The target is the flagellar assembly factor FliW from an Actinomycetota bacterium: MPVTDEPTPDVHAIRFPEGIPGFPHLTEFTLVEIVENGAFQLLQSLEDPDVAMVVCVPWLFFPDYAPELSDDDRDAIGLDRPEDAVVFCPVTLEPDANRVHLNLMGPFVVHRETLIGRQVVLAESGHPLRATVDLETV

The starting binder is a nanobody, numbered sequentially along its chain: QVQLQESGGGLVQAGGSLRLSCVASGRTFSNIVFVWFRQAPGKERKFVAAILGTLPNYAESVKGRFTISRDNAKNTVHLQMNSLKPEDTAVYYCHSSDDSGTFSYWGKGTQVTVSS

The two are predicted to dock like this:
């Protein structure tokens, strides 16, 4: 019996009750994998097709990344255990270069089971706003 | 400021092929990410394929049949659609994100119709 269960890209319905920056009224999003290893995904509004952003799983490129959430952030998400957190970072694109920049200061944090999340701000942590990833290393 | 224009749609019999193109124009070079979506009548817009730099990904329903590629010199992305099925019938939209990563641009769509 072949044991090759390749995970398919799934659409994950995620709720941000407070919205996202610039779009406080857009609260329902989906994730679409845009590379095979899942490192980069498209966070697409289910409510406004013109709103989407590229996000990245930060530990694949920055294994020492250690975001610490405030009590307020943990309460808003309902996050009791750190292993229940799913973390992805906004990405900006560098034109004409095969590279992107991760916002490690402002990650999205989502509860793995409830799919409720928020964008948190780690301004006093020293995490960079623009951490560079060369797409040739993906 | 960035404009996306799709072309290459049309009517084709099941089992046939079409090649879609999306040309990005404008003053920005933020088009490192291209995504194809499709929307059948009365249905929600669904992911088809994406290319980030040179790295492609596909919806499961099109893997092995569709191939996304890009020509950076022409600022164009292509979707080669082989072994087309009636369920592939939809308006196909090209999508790209700007360099801020928050705002996106959509083409006006190109109709693909696959007859049985």
């Amino acid at each position: 019996m072949p044991v090759t269960d390749e995970p398919t890209p799934d659409v994950h319905a995620i709720r941000f009750p407070e919205g996202i920056p610039g779009f406080p009224h857009l609260t329902e999003f989906t994730l679409v994998e845009i590379v095979e290893n899942g490192a980069f995904q498209l966070l697409q509004s289910l409510e406004d097709p013109d709103v989407a952003m590229v996000v990245c799983v930060p530990w694949l490129f920055f294994p020492d990344y250690a975001p610490e959430l405030s009590d307020d952030d943990r309460d808003a998400i309902g996050l009791d255990r750190p292993e229940d957190a799913v973390v992805f970072c906004p990405v900006t694109l560098e034109p004409d270069a095969n590279r992107v920049h991760l916002n490690l200061m402002g990650p999205f944090v989502v509860h793995r089971e409830t799919l409720i999340g928020r964008q948190v701000v780690l301004a006093e942590s020293g995490h960079p706003l623009r951490a560079t990833v060369d797409l040739e290393t993906v | 400021q960035v404009q996306l224009q799709e072309s290459g749609g049309g009517l084709v019999q099941a089992g046939g092929s079409l090649r879609l193109s999306c040309v990005a124009s404008g003053r920005t070079f933020s088009n490192i990410v291209f995504v194809w979506f499709r929307q059948a009548p009365g249905k929600e817009r669904k992911f088809v394929a994406a290319i980030l730099g040179t790295l492609p990904n596909y919806a499961e329903s099109v893997k092995g049949r569709f191939t996304i590629s890009r020509d950076n010199a022409k600022n164009t992305v292509h979707l080669q659609m082989n072994s087309l099925k009636p369920e592939d019938t939809a308006v196909y939209y090209c999508h790209s994100s700007d360099d801020s990563g928050t705002f996106s641009y959509w083409g006006k769509g190109t109709q693909v119709t696959v007859s049985s």

Every structure and outcome here is a computed prediction, not a laboratory measurement.

## Round 1: positions 52 and 57

The predicted effect of p.Leu52Met/p.Asn57Leu is reduced target engagement relative to the starting design, which remains the baseline. In the binder's CDR2 loop, Leu52 rests against target Val35, Phe40 and Leu135, while Asn57 hydrogen-bonds to the backbone of target Glu33. A leucine side chain cannot make that bond, but the variant has no reliable pose to show which swap matters.

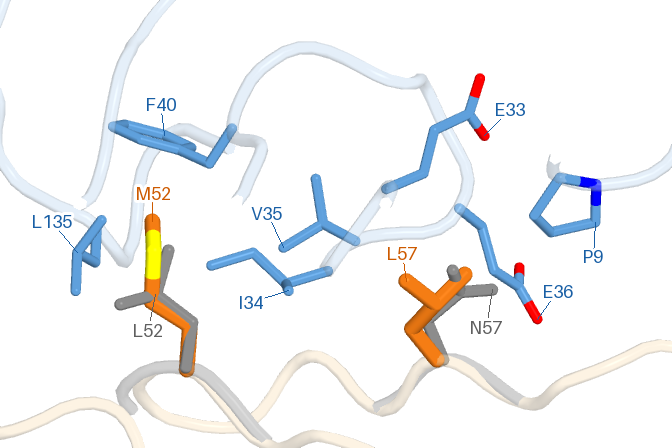
The swaps p.Leu52Met/p.Asn57Leu, overlaid on the earlier pose near target Glu33, Val35 and Phe40, with old side chains gray, new ones orange and target residues blue. Dashes in these pictures mark polar contacts in a single prediction; the text follows the consensus of the predictions, so the two can differ.

## Round 2: positions 29 and 32

If p.Phe29Ser/p.Ile32Leu is applied, predicted binding rises sharply, and the pair joins the baseline. In CDR1, Phe29 only grazes target Pro95, and serine makes no lasting contact. Leu32 keeps isoleucine's contacts with target Leu93 and Leu135 and trades Asn98 for Pro95, while binder Val33 eases off Leu93. Leucine may fit this nonpolar patch better, though removing the phenylalanine could also contribute.

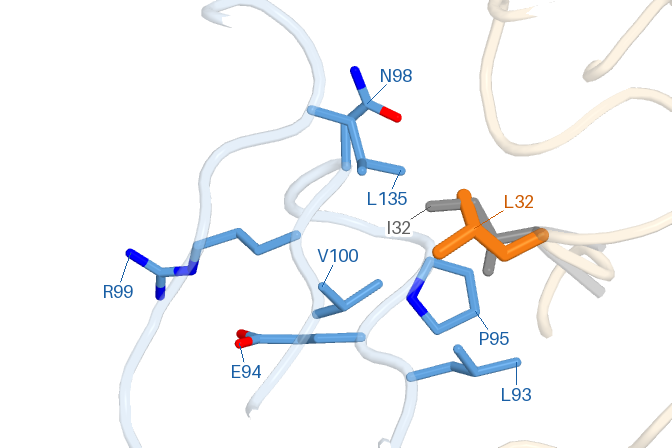
The swap p.Ile32Leu beside target Leu93, Pro95, Asn98 and Leu135.

## Round 3: positions 33 and 102

If we introduce p.Val33Ala/p.Thr102Tyr, we expect much looser binding, so the baseline stands. Binder Val33 skims target Ile34 and Leu93, while Thr102 in CDR3 lies against target Phe23 and pairs backbones with Ala52. The variant cannot be placed confidently, leaving the cause unresolved.

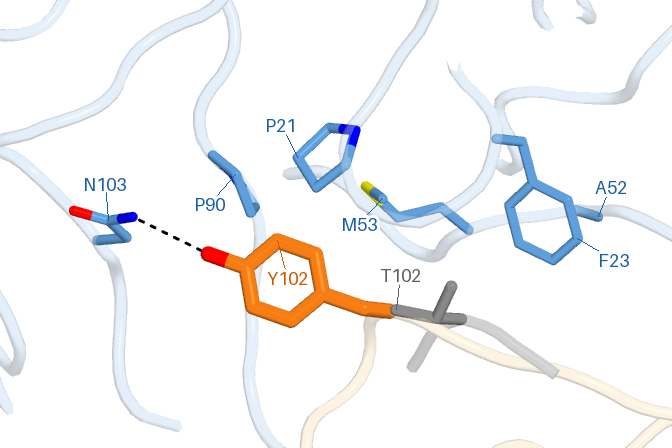
The swap p.Thr102Tyr near target Phe23, Ala52 and Met53.

## Round 4: positions 57 and 97

The pair p.Asn57His/p.Ser97Met greatly weakens predicted affinity and is dropped. Binder Asn57 nestles against target Ile34, Val35 and Glu36, and Ser97 brushes target Val54 and Leu93. Either larger replacement might fit poorly, but no dependable pose emerges.

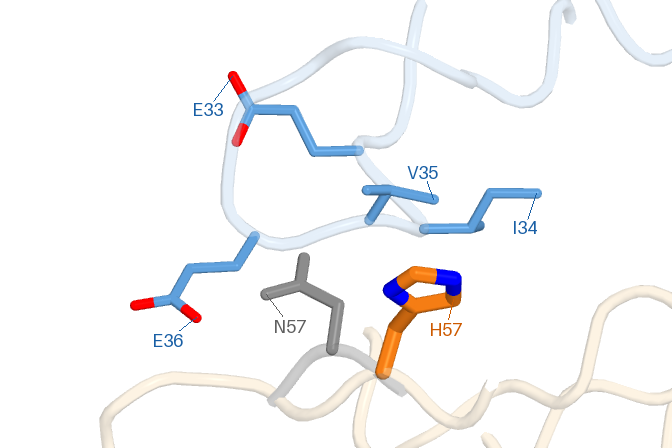
The swap p.Asn57His beside target Glu33 through Glu36.

## Round 5: positions 32 and 50

Compared with the baseline, p.Leu32Lys/p.Ala50Ser is predicted to reduce affinity severely and is discarded. Lysine brings charge to the target's Leu93, Pro95 and Leu135 patch, and serine adds a hydroxyl where binder Ala50 meets target Ile34. Polarity plausibly suits these sites poorly, although the variant's placement is uncertain.

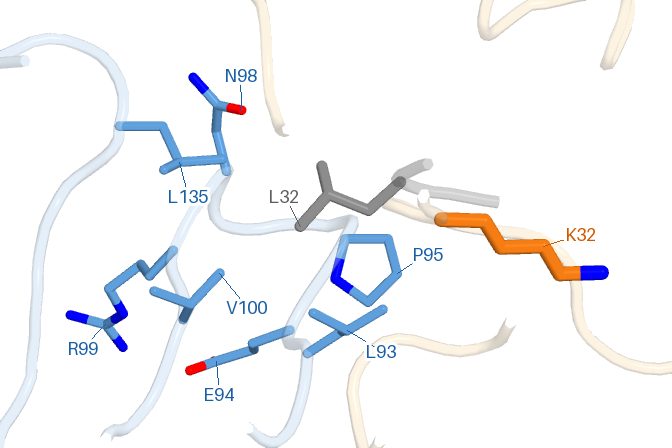
The swap p.Leu32Lys, overlaid on the earlier pose near target Leu93, Pro95 and Leu135.

## Round 6: position 30

With p.Ser30Lys, modelled engagement is comparable to the baseline, which is retained. Serine skims target Pro95 and Asp96, whereas lysine settles against Pro95. Binder Ser104 also gains a hydrogen bond to the target's Pro49 backbone, but these additions bring no evident benefit.

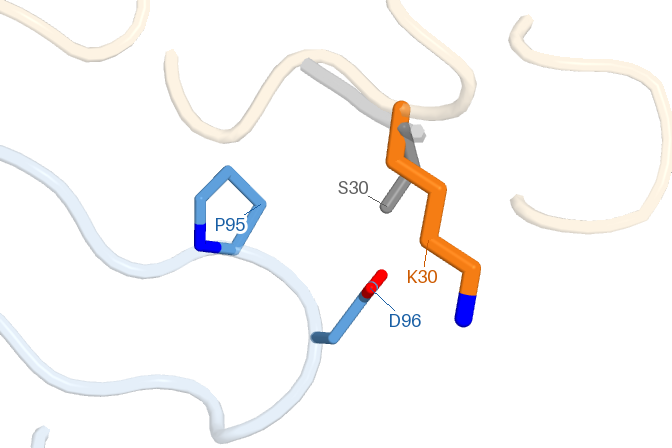
The swap p.Ser30Lys beside target Pro95 and Asp96.

## Round 7: positions 102 and 103

If p.Thr102Arg/p.Phe103His is applied, predicted binding goes up, giving a new baseline. Arg102 keeps the backbone bond to target Ala52 and shifts its packing from Phe23 to Met53, while His103 preserves phenylalanine's contact with target Phe23. Elsewhere, binder Val33 engages target Ile34, and Ser104 bonds to the target's Pro49 backbone. Arginine's long hydrocarbon stem may suit methionine, but neither swap is tested alone.

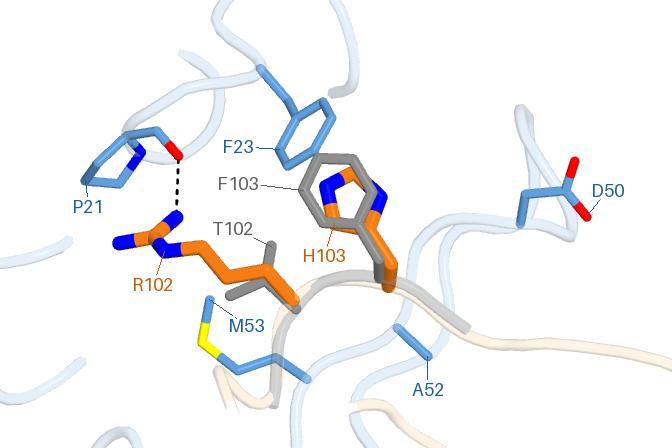
The swaps p.Thr102Arg/p.Phe103His near target Phe23, Ala52 and Met53.

## Round 8: positions 30 and 99

If we introduce p.Ser30Phe/p.Asp99Trp, we expect far looser binding, and neither swap is kept. Binder Asp99 pairs backbones with target Leu93 and leans on Pro95, which binder Ser30 also grazes. Two bulky rings might crowd this spot, though no trustworthy pose confirms it.

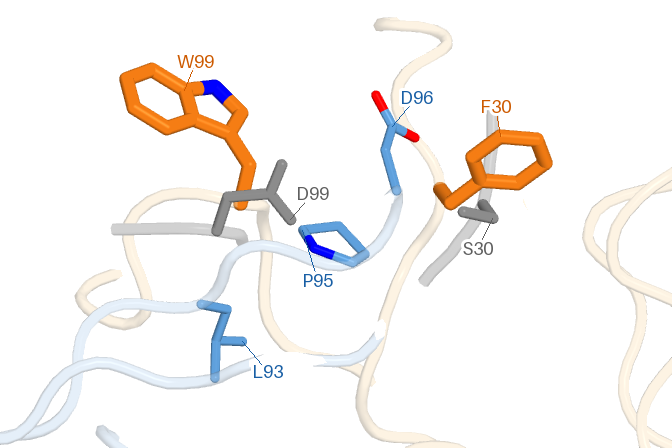
The swaps p.Ser30Phe/p.Asp99Trp around target Leu93, Pro95 and Asp96.

## Round 9: positions 33 and 103

The pair p.Val33Tyr/p.His103Val sharply weakens predicted affinity, leaving the baseline unchanged. Tyr33 exchanges valine's contact with target Ile34 for Leu42, Val54 and Leu93. Val103 loses histidine's hold on target Phe23 and only brushes Asp50 and Ala52. Crowding at 33 or lost ring packing at 103 could be responsible.

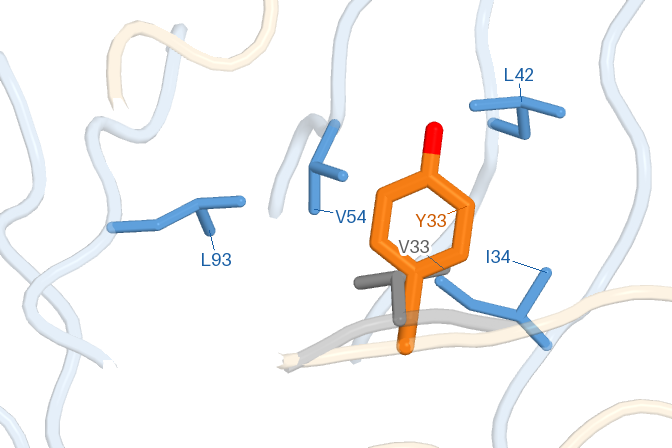
The swap p.Val33Tyr among target Ile34, Leu42, Val54 and Leu93.

## Round 10: positions 102 and 104

Against the baseline, p.Arg102Lys/p.Ser104Asp is predicted to reduce affinity greatly and is set aside. Lysine keeps the charge of Arg102, which lies along target Met53. Aspartate, however, adds negative charge where Ser104 bonds to the backbones of target Pro49 and the acidic Asp50. Repulsion is plausible, but the variant has no convincing pose.

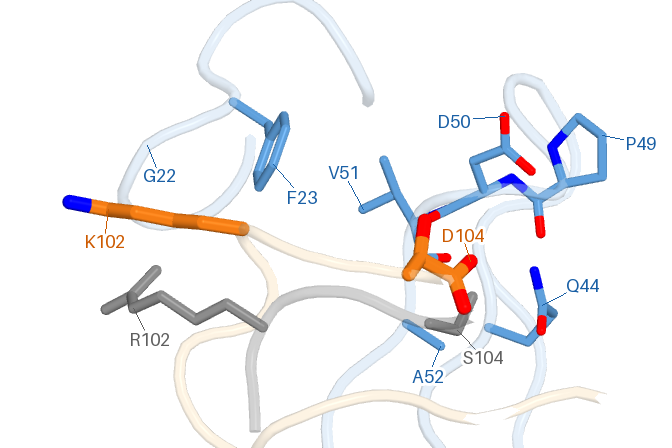
The swaps p.Arg102Lys/p.Ser104Asp near target Phe23, Pro49, Asp50 and Ala52.

## Round 11: position 97

The computed effect of p.Ser97Pro is improved engagement, and proline enters the baseline. Serine only skims target Leu42, Val54 and Leu93, whereas the nonpolar ring sits against Leu42 and may also stiffen CDR3. Nearby, binder His95 leaves Leu42 to hydrogen-bond with target Gln44, and Asp99 adds packing against target Leu93. Binder His103 moves from target Phe23 to Asp50, and Arg102 releases target Met53.

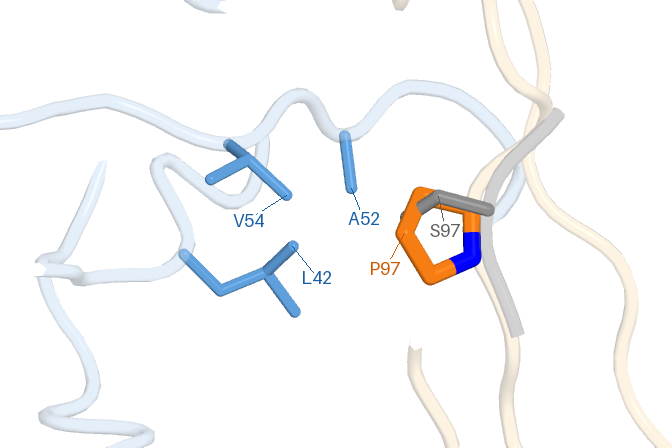
The swap p.Ser97Pro beside target Leu42, Ala52 and Val54.

## Round 12: position 104

If p.Ser104Tyr is applied, predicted binding goes down, so serine stays. Tyrosine keeps the backbone pairing with target Asp50 and reaches Leu42 and Ala52, but forfeits serine's side-chain bonds. Binder Pro97 loses target Leu42, and Asp99 loses its backbone bond to target Leu93, suggesting that the ring displaces the loop.

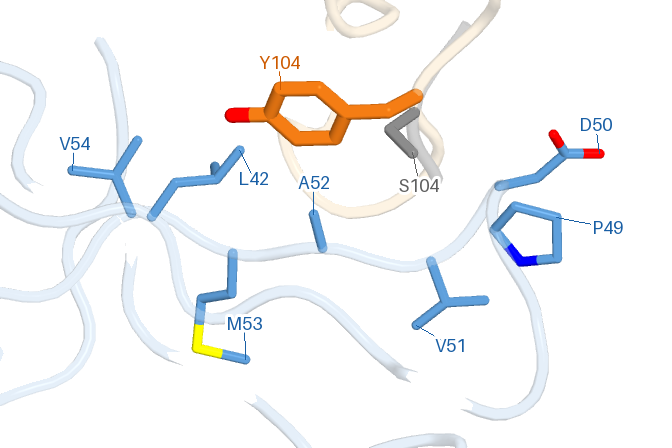
The swap p.Ser104Tyr near target Leu42, Asp50 and Ala52.

## Round 13: position 52

If we introduce p.Leu52Tyr, we expect much looser binding, so leucine remains. Tyrosine retains target Val35, Phe40 and Leu135 and adds Ile34, but binder Leu55 loses target Val138, and CDR3 contacts rearrange. This hydrophobic site may accommodate a rigid, polar-tipped ring poorly.

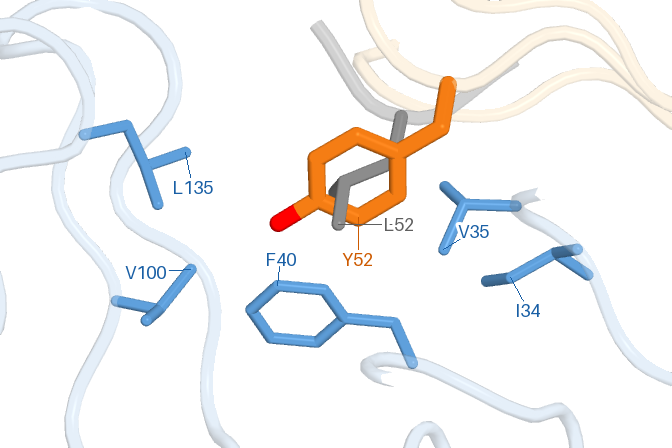
The swap p.Leu52Tyr among target Ile34, Val35, Phe40 and Leu135.

## Round 14: positions 57 and 97

The pair p.Asn57Phe/p.Pro97Val greatly weakens modelled affinity and is not adopted. It removes both the amide that bonds to target Glu33 and the ring that rests on target Leu42. Without a reliable pose, either loss could be the cause.

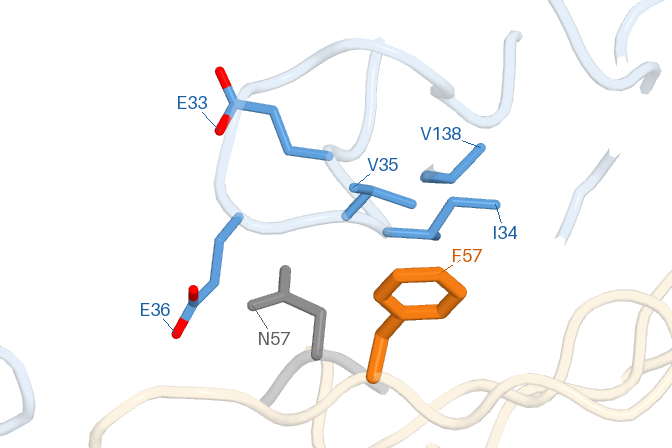
The swap p.Asn57Phe near target Glu33 through Glu36 and Val138.

## Round 15: positions 30 and 104

Compared with the baseline, p.Ser30Gly/p.Ser104Asn is predicted to reduce affinity and is dropped. Gly30, like serine, merely brushes target Pro95. Asn104 keeps the backbone pairing with target Asp50 and lies against Asp50 and Ala52, but serine's side-chain bonds disappear and binder His103 loses Asp50. Extra bulk at 104 or added flexibility at 30 may be the cost.

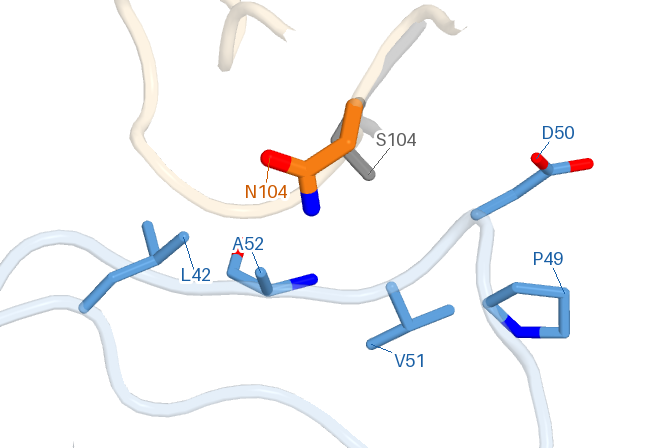
The swap p.Ser104Asn beside target Pro49, Asp50 and Ala52.

## Round 16: position 101

With p.Gly101Leu, predicted engagement is comparable to the baseline, which keeps glycine. Glycine grazes target Ala52 and Met53, and leucine finds no steady partner. Binder Arg102 gains contacts with target Ala52, Met53 and Gln119, without apparent net advantage.

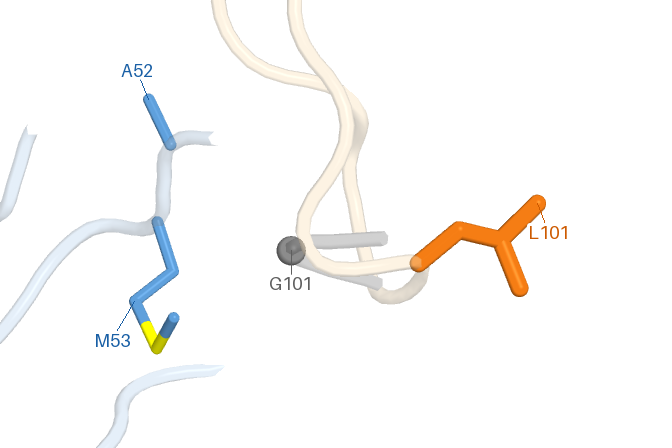
The swap p.Gly101Leu near target Ala52 and Met53.

## Round 17: positions 57 and 101

If p.Asn57Met/p.Gly101Tyr is applied, predicted binding falls steeply, and the baseline holds. No credible pose emerges. Because position 101 tolerates leucine, suspicion falls on methionine's inability to replace asparagine's bond to target Glu33, though tyrosine may contribute.

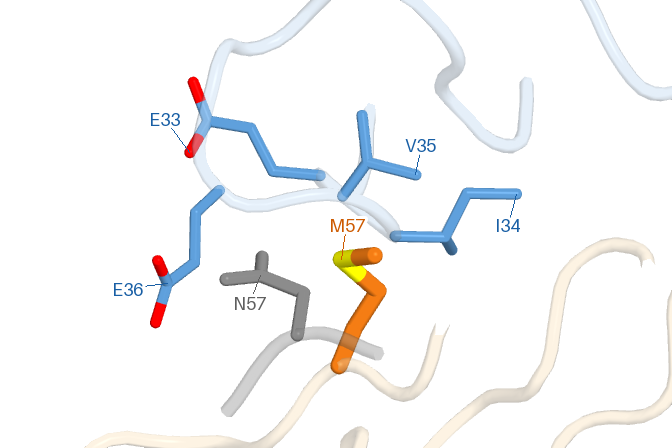
The swap p.Asn57Met beside target Glu33 through Glu36.

## Round 18: positions 52 and 104

If we introduce p.Leu52Met/p.Ser104Gly, we expect steady binding, and the baseline stays. Flexible, nonpolar Met52 keeps leucine's partners and adds target Ile34, while Gly104 retains the backbone pairing with target Asp50. Unless the swaps offset each other, smallness matters more than the hydroxyl at 104. The tolerance of methionine also points to p.Asn57Leu as the likelier liability in round 1.

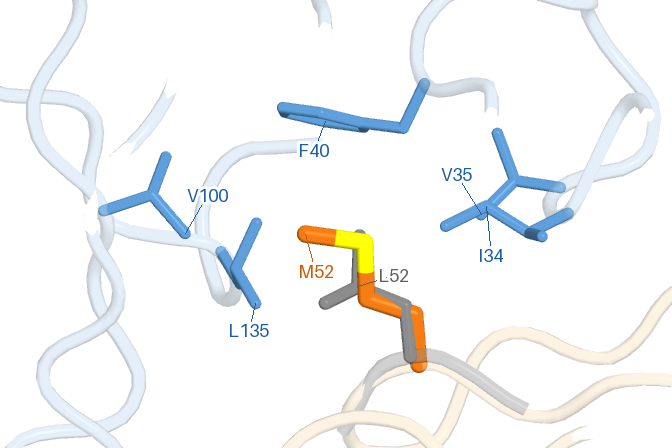
The swap p.Leu52Met among target Ile34, Val35, Phe40 and Leu135.

## What FliW wants from a binder

The best design carries p.Phe29Ser/p.Ile32Leu/p.Ser97Pro/p.Thr102Arg/p.Phe103His. Its modelled interface is confident, and it is predicted to bind far better than the starting nanobody.

Its sequence is: QVQLQESGGGLVQAGGSLRLSCVASGRTSSNLVFVWFRQAPGKERKFVAAILGTLPNYAESVKGRFTISRDNAKNTVHLQMNSLKPEDTAVYYCHSPDDSGRHSYWGKGTQVTVSS

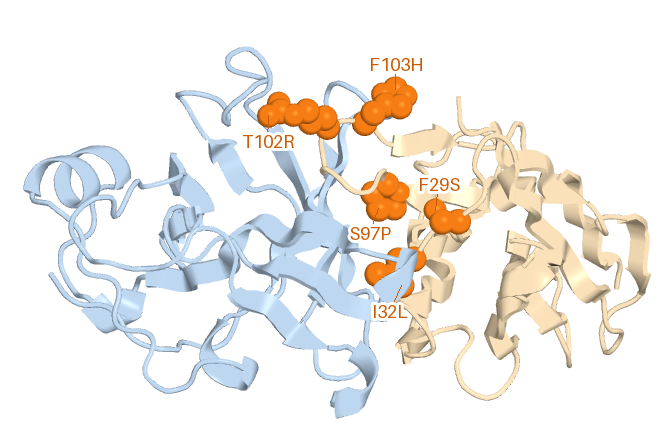
The final complex, with the target pale blue, the binder pale orange and side chains that differ from the start as orange spheres.

The predictions favor moderately sized nonpolar side chains on the target's hydrophobic patches: leucine at binder position 32 against Leu93, Pro95 and Leu135, and leucine or perhaps methionine at 52 against Val35, Phe40 and Leu135. Binder Val33 and Ala50 cover target Ile34, and framework Phe37 and Phe47 cover target Val32. Proline at 97, against target Leu42, is the only gain traced to a single swap, while Arg102 and His103 are favored as a pair.

The favored polar contacts mostly address the target's backbone: binder Asn57 to Glu33, Asp99 to Leu93, Trp106 to Pro49, and a small residue at 104 to Asp50. The predictions argue against tyrosine at 52 or 104 and, on the evidence of paired swaps only, against replacing Asn57, placing charge at 32 or 104, or putting bulky rings at 33 or 99. They favor a close fit that preserves neighboring contacts over a larger side chain that merely touches more of the target.